The target is a Bacteroidota protein containing the N-terminal domain of the thiol:disulfide interchange protein DsbD. Its binding site consists mostly of loops, bordered by a short helical stretch and a strand.

Target sequence: MSWGFQSTGIVLLMMLLAPSAWSQNHVSWSGQFDPTTQKIIITGVIDSTWHIYSPKTDAGLGPIALSIQLNEGKGAKKQGNARFSPEPEAYMDENFGGTVYIWEKEVTIYQKVKFPKTCKEIKVTINYMICDDTQCLPPIDVELDIPLNP

Starting minibinder, 94 residues: EKEYVRSKDGSLIVDAILNPETGLYRPYIFLETPEGKFLFLGFRDVPEEEYEEIKELIKQGVPPEERAEIEREVKEDPERRLEILERLLRRLRQ

A model of the two together, with the target as the first chain:
């Protein structure tokens, strides 16, 4: 009790309560900023039986790959390309008539960012296409607000 | 990015990506089946004028009998998907 172990435990529990729009779009998105690496870290938990597409997929084949955009007006900018974890899996997708690269269960996006001192949050738009083995939803946009230093 | 263009009966949806290097749009066209699932019909790269036309055409929608036939054809031979989409667009132009 004297060390603040209770405080540490409470903080850890609260970090798991990020808001989500999971049920309508089959992915629960959350995001945070890591000041040590200067990266935003976005995690998507993907509903069972659904998959989303990696940019490793040949763009001419058709599926819209997972991407993020930083909204203008605050001076925040991407630094370099987004990186994704884990490595996507090869999948023969009858919806597109060829081998694509997908994520099931979970994907994490790492994006290094640069921003002025006055910037208190980064507004991110996540764009993706999601399919199961029988259907594809039209492309989906999800917005997140990622606080930079609260 | 914004809102999809959807037919009045809800049976057709189109959304597009603009390729800034070519100036071409890539419309993605979906058919809603009677079971409420979205069947991907295909895409092709078109100039802006043709994309504007496609947005207007799909507003007509597709009768349930034609939806069932298109679904059957696409599932039996997915390689014909573009042919089937072009046939649908020609019919809607009439």
């Amino acid at each position: 009790m004297s060390w603040g172990f209770q405080s540490t435990g409470i903080v850890l529990l609260m970090m798991l309560l990020a808001p989500s729009a999971w049920s309508q779009n089959h992915v629960s998105w959350s995001g945070q900023f890591d000041p040590t690496t200067q990266k935003i870290i976005i995690t998507g938990v993907i509903d069972s039986t659904w998959h989303i597409y990696s940019p490793k997929t040949d763009a001419g084949l058709g599926p819209i790959a997972l991407s993020i955009q930083l909204n203008e007006g605050k001076g925040a900018k991407k630094q370099g390309n987004a990186r994704f974890s884990p490595e996507p899996e090869a999948y023969m997708d009858e919806n597109f008539g060829g081998t694509v690269y997908i994520w099931e269960k979970e994907v994490t996006i790492y994006q290094k960012v640069k921003f002025p001192k006055t910037c208190k949050e980064i507004k991110v738009t996540i764009n993706y296409m999601i399919c199961d083995d029988t259907q594809c939803l039209p492309p989906i946009d999800v917005e997140l607000d990622i606080p930079l230093n609260p | 990015e914004k809102e999809y263009v959807r037919s009045k009966d809800g049976s057709l949806i189109v959304d597009a990506i603009l390729n800034p290097e070519t100036g071409l749009y890539r419309p993605y066209i979906f058919l809603e089946t009677p079971e409420g699932k979205f069947l991907f019909l295909g895409f092709r790269d078109v100039p802006e004028e043709e994309y504007e036309e496609i947005k207007e055409l799909i507003k007509q929608g597709v009768p349930p009998e034609e939806r069932a036939e298109i679904e059957r054809e696409v599932k039996e031979d997915p390689e014909r998907r573009l042919e089937i989409l072009e046939r649908l667009l020609r019919r809607l132009r009439q």

All structures and binding outcomes here are predictions from modeled interfaces, not measurements.

At the start, the binder's fourth strand makes backbone hydrogen bonds to the target loop running from T134 to P139, while its third strand reaches target A59, G62 and I64. Each mutant is made from, and compared with, the parent sequence, meaning the best design so far.

The first mutant changes F to V at position 38 and R to K at position 81. Binder F38, on the fourth strand, rests on target P138, and its backbone bonds to Q135 and C136. Binder R81, on the third helix, hydrogen-bonds to the backbone of target E94 and N95. With both changes included, the binder is predicted to underperform the parent sequence. No reliable pose emerges. Both side chains shrink and may fall short of their partners, but their effects cannot be separated.

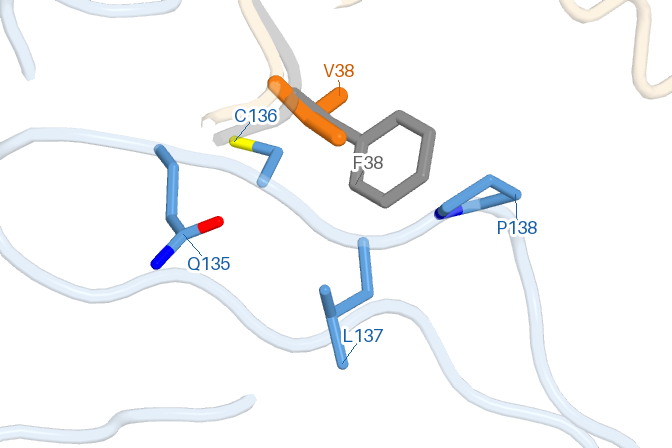
F to V at position 38, overlaid on the parent's pose, with the old side chain gray, the new one orange and target Q135 to P138 blue. The close-ups each come from a single predicted structure, whose polar contacts are dashed; the description keeps to bonds found in a majority of the models.

Next come I to F at position 13 and F to I at position 43. Binder I13, on the second strand, touches target P138, and binder F43, on the fourth, covers target L61 and G62. The computed consequence for complex formation is a large loss. The binder's placement is uncertain, so contacts cannot show which change is responsible.

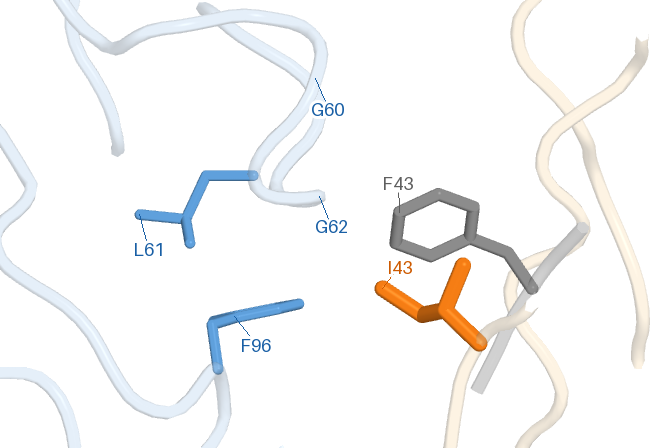
F to I at position 43, beside target G60, L61, G62 and F96.

K to W at position 2 replaces a first-strand lysine that has no steady contact with the target. The prediction is that this strengthens binding. W2 lies against target I64 and P139, and binder Y4 and F38 gain contact with target W22. The indole probably helps by covering nonpolar surface that lysine leaves exposed. The change is carried forward.

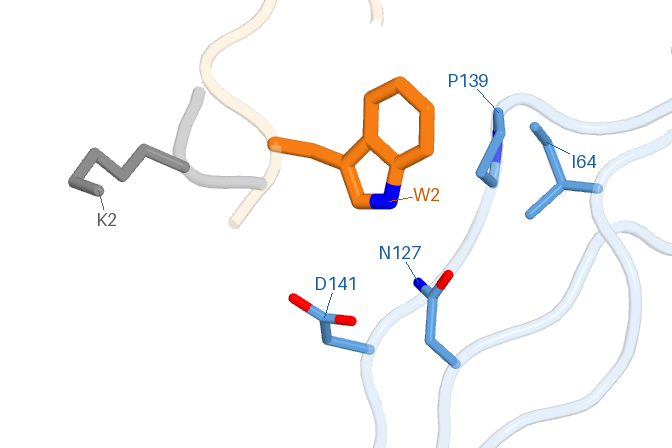
K to W at position 2, with target I64, N127, P139 and D141.

F to L at position 38 removes a ring that now touches target W22, L137 and P138. The mutant's modeled affinity is much lower than that of the parent sequence. Leucine keeps the backbone bonds and target P138 but loses W22 and L137, suggesting that a hydrophobic side chain here also needs suitable shape and reach.

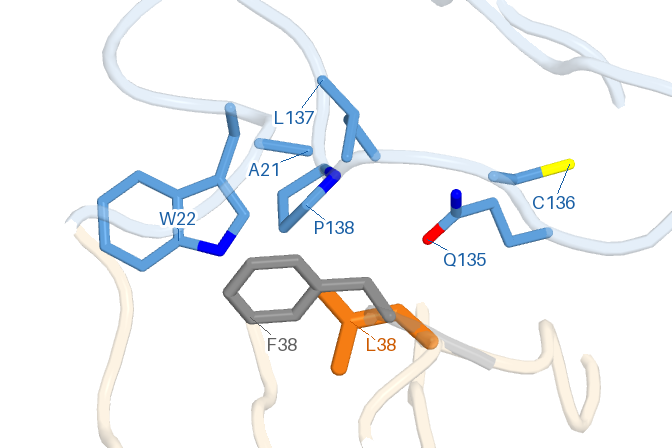
F to L at position 38, with target W22 and Q135 to P138.

Another mutant pairs Y to W at position 4 with F to L at position 30. Binder Y4, on the first strand, touches target W22 and P138 and bonds to the P139 backbone. Binder F30, on the third, spans target C136 to P139. Judged against the parent sequence, the predicted hold is far looser. There is no dependable pose to inspect. Crowding by tryptophan and thinner packing by leucine are both plausible.

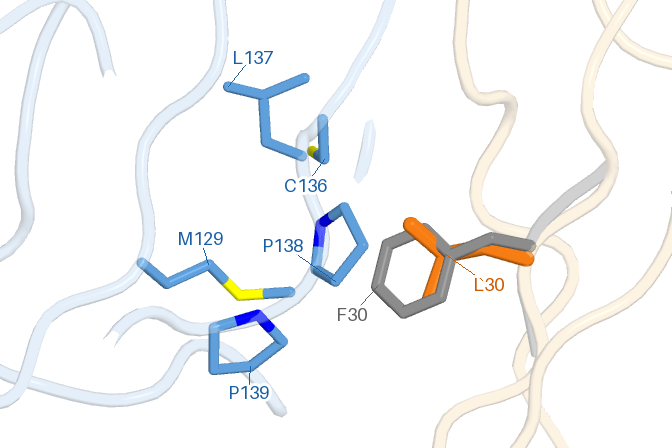
F to L at position 30, with target M129 and C136 to P139.

D to Y at position 15 alters a second-strand residue with no lasting target contact. Applied to the parent sequence, it is predicted to favor binding. Y15 packs against target I64 and P139 and hydrogen-bonds to N127, while binder W2 gives up P139 and binder Y4 loses its packing. Tyrosine seems to suit this mixed patch, offering a ring to the nonpolar residues and a hydroxyl to the amide. Y15 joins W2 in the parent sequence.

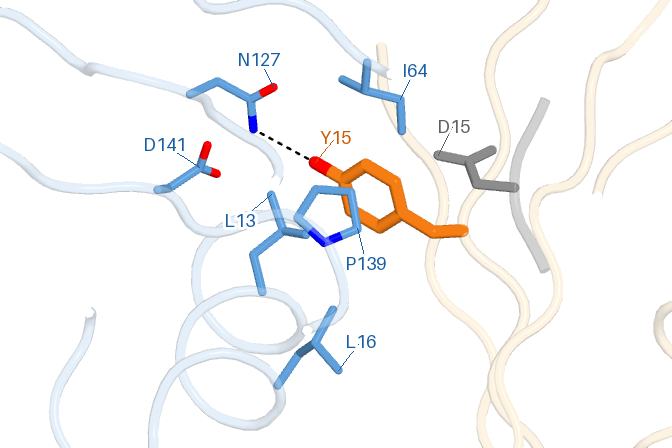
D to Y at position 15, with target I64, N127, P139 and their neighbors.

I to Q at position 13 comes with F to A at position 38. Both old side chains touch target P138, and binder F38 also meets target L137. With this pair included, the binder is expected to fall far behind the parent sequence. No clear pose forms. Stripping nonpolar cover from the proline is a possible cause, though neither change is tested alone.

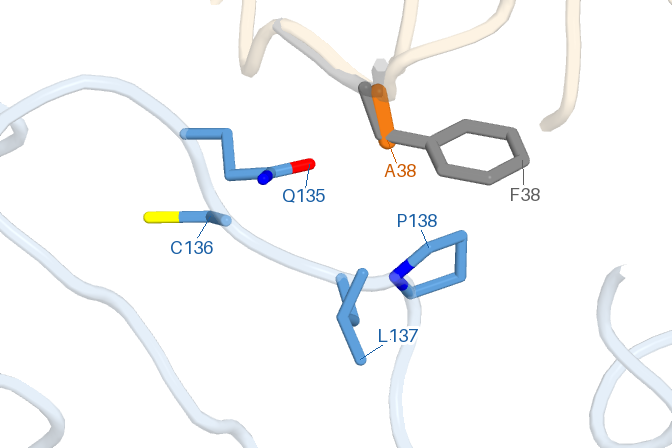
F to A at position 38, overlaid on the parent's pose beside target Q135 to P138.

L to F at position 39 enlarges a fourth-strand residue that only grazes target T134. For complex formation, the modeled result is a loss. F39 merely brushes target T134 and C136, and these contacts do not explain the decline.

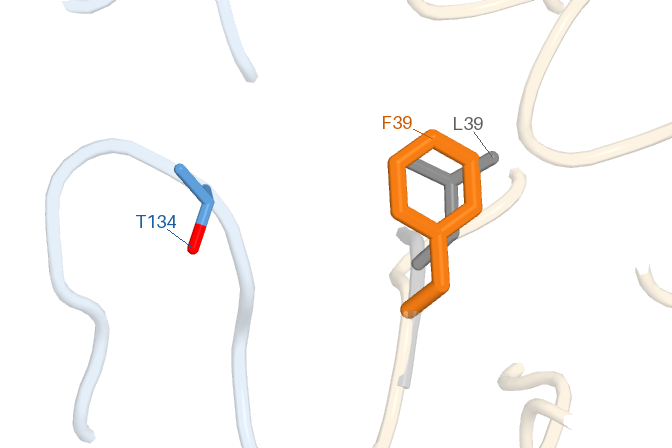
L to F at position 39, near target T134.

The next mutant has Y to F at position 4 and F to L at position 43. Binder Y4 currently lacks a steady partner, while binder F43 still covers target L61 and G62. The expectation is that binding weakens greatly. F4 skims target P138, and L43 touches G62 and F96 but leaves L61. Losing the flat ring over this stretch may matter, as both mutants lacking F43 fare very poorly, but each carries a second change.

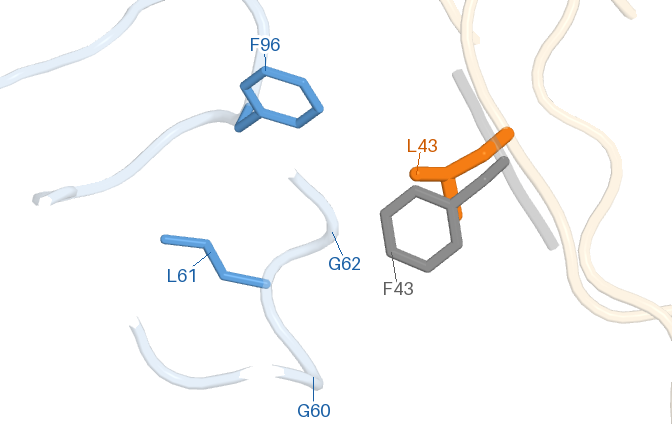
F to L at position 43, with target G60, L61, G62 and F96.

F to T at position 38 puts a small, polar, branched side chain in place of the ring lying on target L137 and P138. Affinity, as computed, is far below that of the parent sequence. T38 retains only the backbone bond to target C136, and binder F40 loses target N95 and M129. In this setting threonine apparently seats the strand less well.

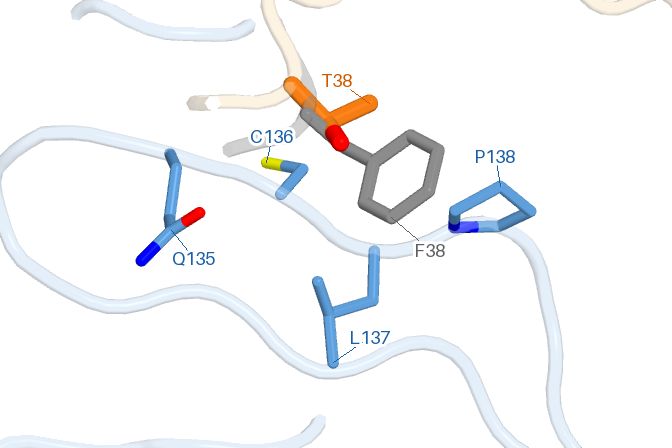
F to T at position 38, facing target Q135 to P138.

F to M at position 38 exchanges the same ring, on target L137 and P138, for a flexible nonpolar chain. Against the parent sequence, the modeled grip is looser. M38 preserves the backbone bonds and target L137 but misses P138. Keeping L137 may be why the penalty is milder than with leucine or threonine alone.

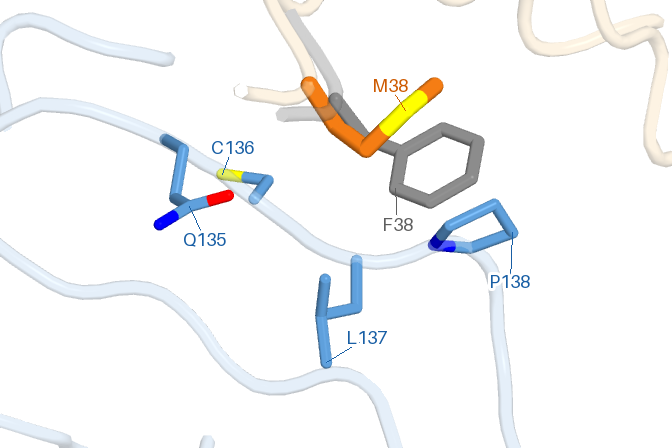
F to M at position 38, alongside target Q135 to P138.

A to P at position 68 falls in the binder's second helix, where alanine makes no regular target contact. In the model, this change disfavors binding. Proline makes no steady contact either, but binder F40 loses target N95 and binder P78 loses target E94. Lacking a backbone NH, proline may disturb the helix and shift the interface indirectly.

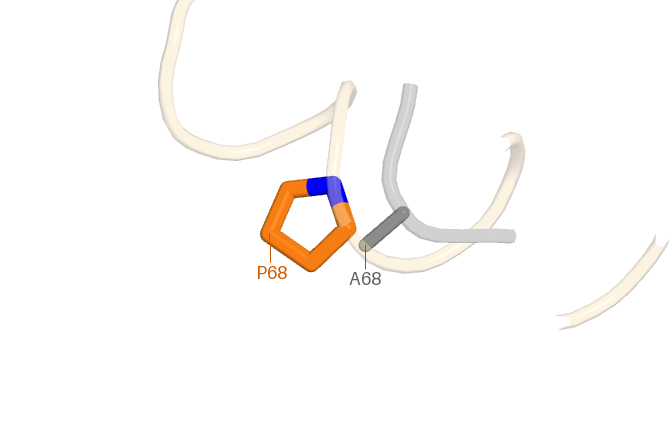
A to P at position 68, with no target residue near enough to draw.

W to R at position 2 is combined with F to T at position 38. Binder W2 touches target I64, and binder F38 covers target L137 and P138. With both included, the binder is predicted to outbind the parent sequence. R2 hydrogen-bonds to target N127, while T38 keeps the backbone bonds to Q135 and C136 and touches L137. Binder Y4 gains target P138, and binder I17 gains target I64. Only arginine separates this mutant from the earlier T38 mutant, so it accounts for the recovery, perhaps by settling the sheet differently. Both changes are carried forward.

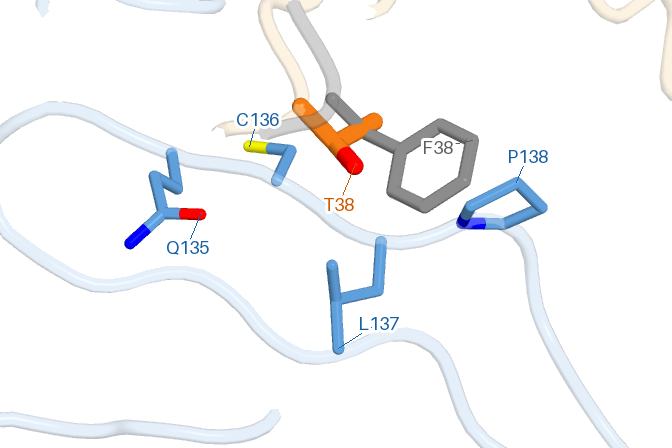
F to T at position 38 in the double mutant, with target Q135 to P138.

Y to E at position 28 replaces a third-strand ring that lies on target G62 and I64 and hydrogen-bonds to the G62 backbone. The calculation suggests that this weakens binding. E28 keeps I64 but loses G62. Placing a charge against this largely nonpolar surface is a likely cost.

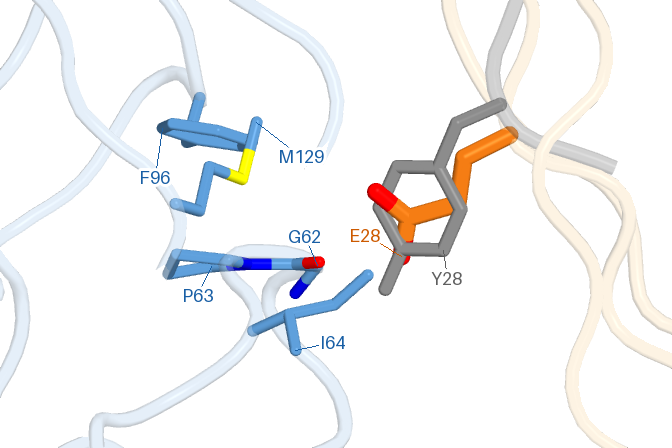
Y to E at position 28, with target G62, P63, I64, F96 and M129.

Y to L at position 28 swaps that same ring on target G62 and I64 for an aliphatic side chain. Predicted affinity is about the same as that of the parent sequence, which keeps Y28. Leucine also retains I64 and loses G62, so the G62 contacts look dispensable, and glutamate's polarity better explains its penalty.

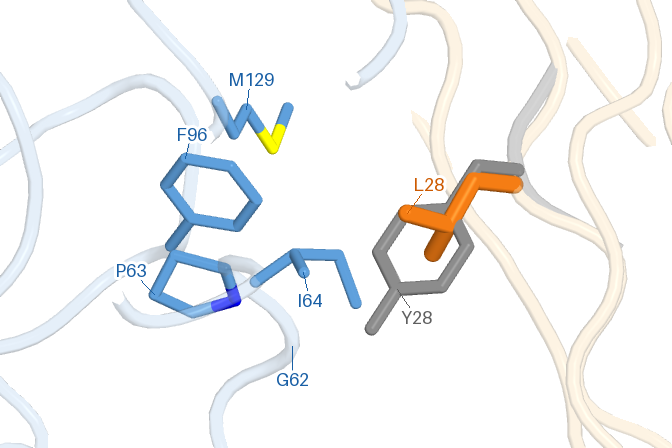
Y to L at position 28, with target G62, P63, I64, F96 and M129.

The best design overall carries K to R at position 2, D to Y at position 15 and F to T at position 38. Its interface is modeled with confidence, and it is predicted to bind far better than the starting design.

Final sequence: EREYVRSKDGSLIVYAILNPETGLYRPYIFLETPEGKTLFLGFRDVPEEEYEEIKELIKQGVPPEERAEIEREVKEDPERRLEILERLLRRLRQ

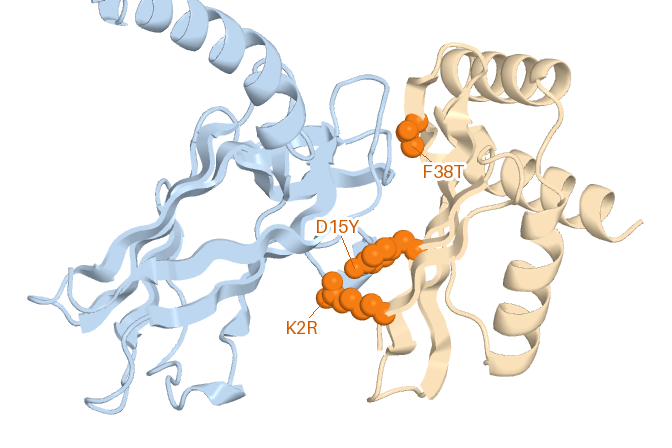
The whole final complex, with the target pale blue, the binder pale orange and the side chains that differ from the start as orange spheres.

The predictions favor a binder that pairs its strand backbone with target Q135 and C136 and covers the nonpolar surface nearby. They favor tyrosine at binder position 15, over target I64 and P139, and a side chain at position 2 that engages the target, either tryptophan on I64 or arginine bonding to N127. Position 38 does best when it reaches target L137: phenylalanine leads alongside W2, threonine succeeds only alongside R2, and R2 with F38 is untested. Position 28 accepts tyrosine or leucine against target I64.

Binder I13, F30 and F43 supply nonpolar packing and look worth keeping, although that evidence comes from double mutants. The predictions argue against glutamate at position 28, phenylalanine at 39, proline in the helix at 68, and shrinking F38 without a compensating change.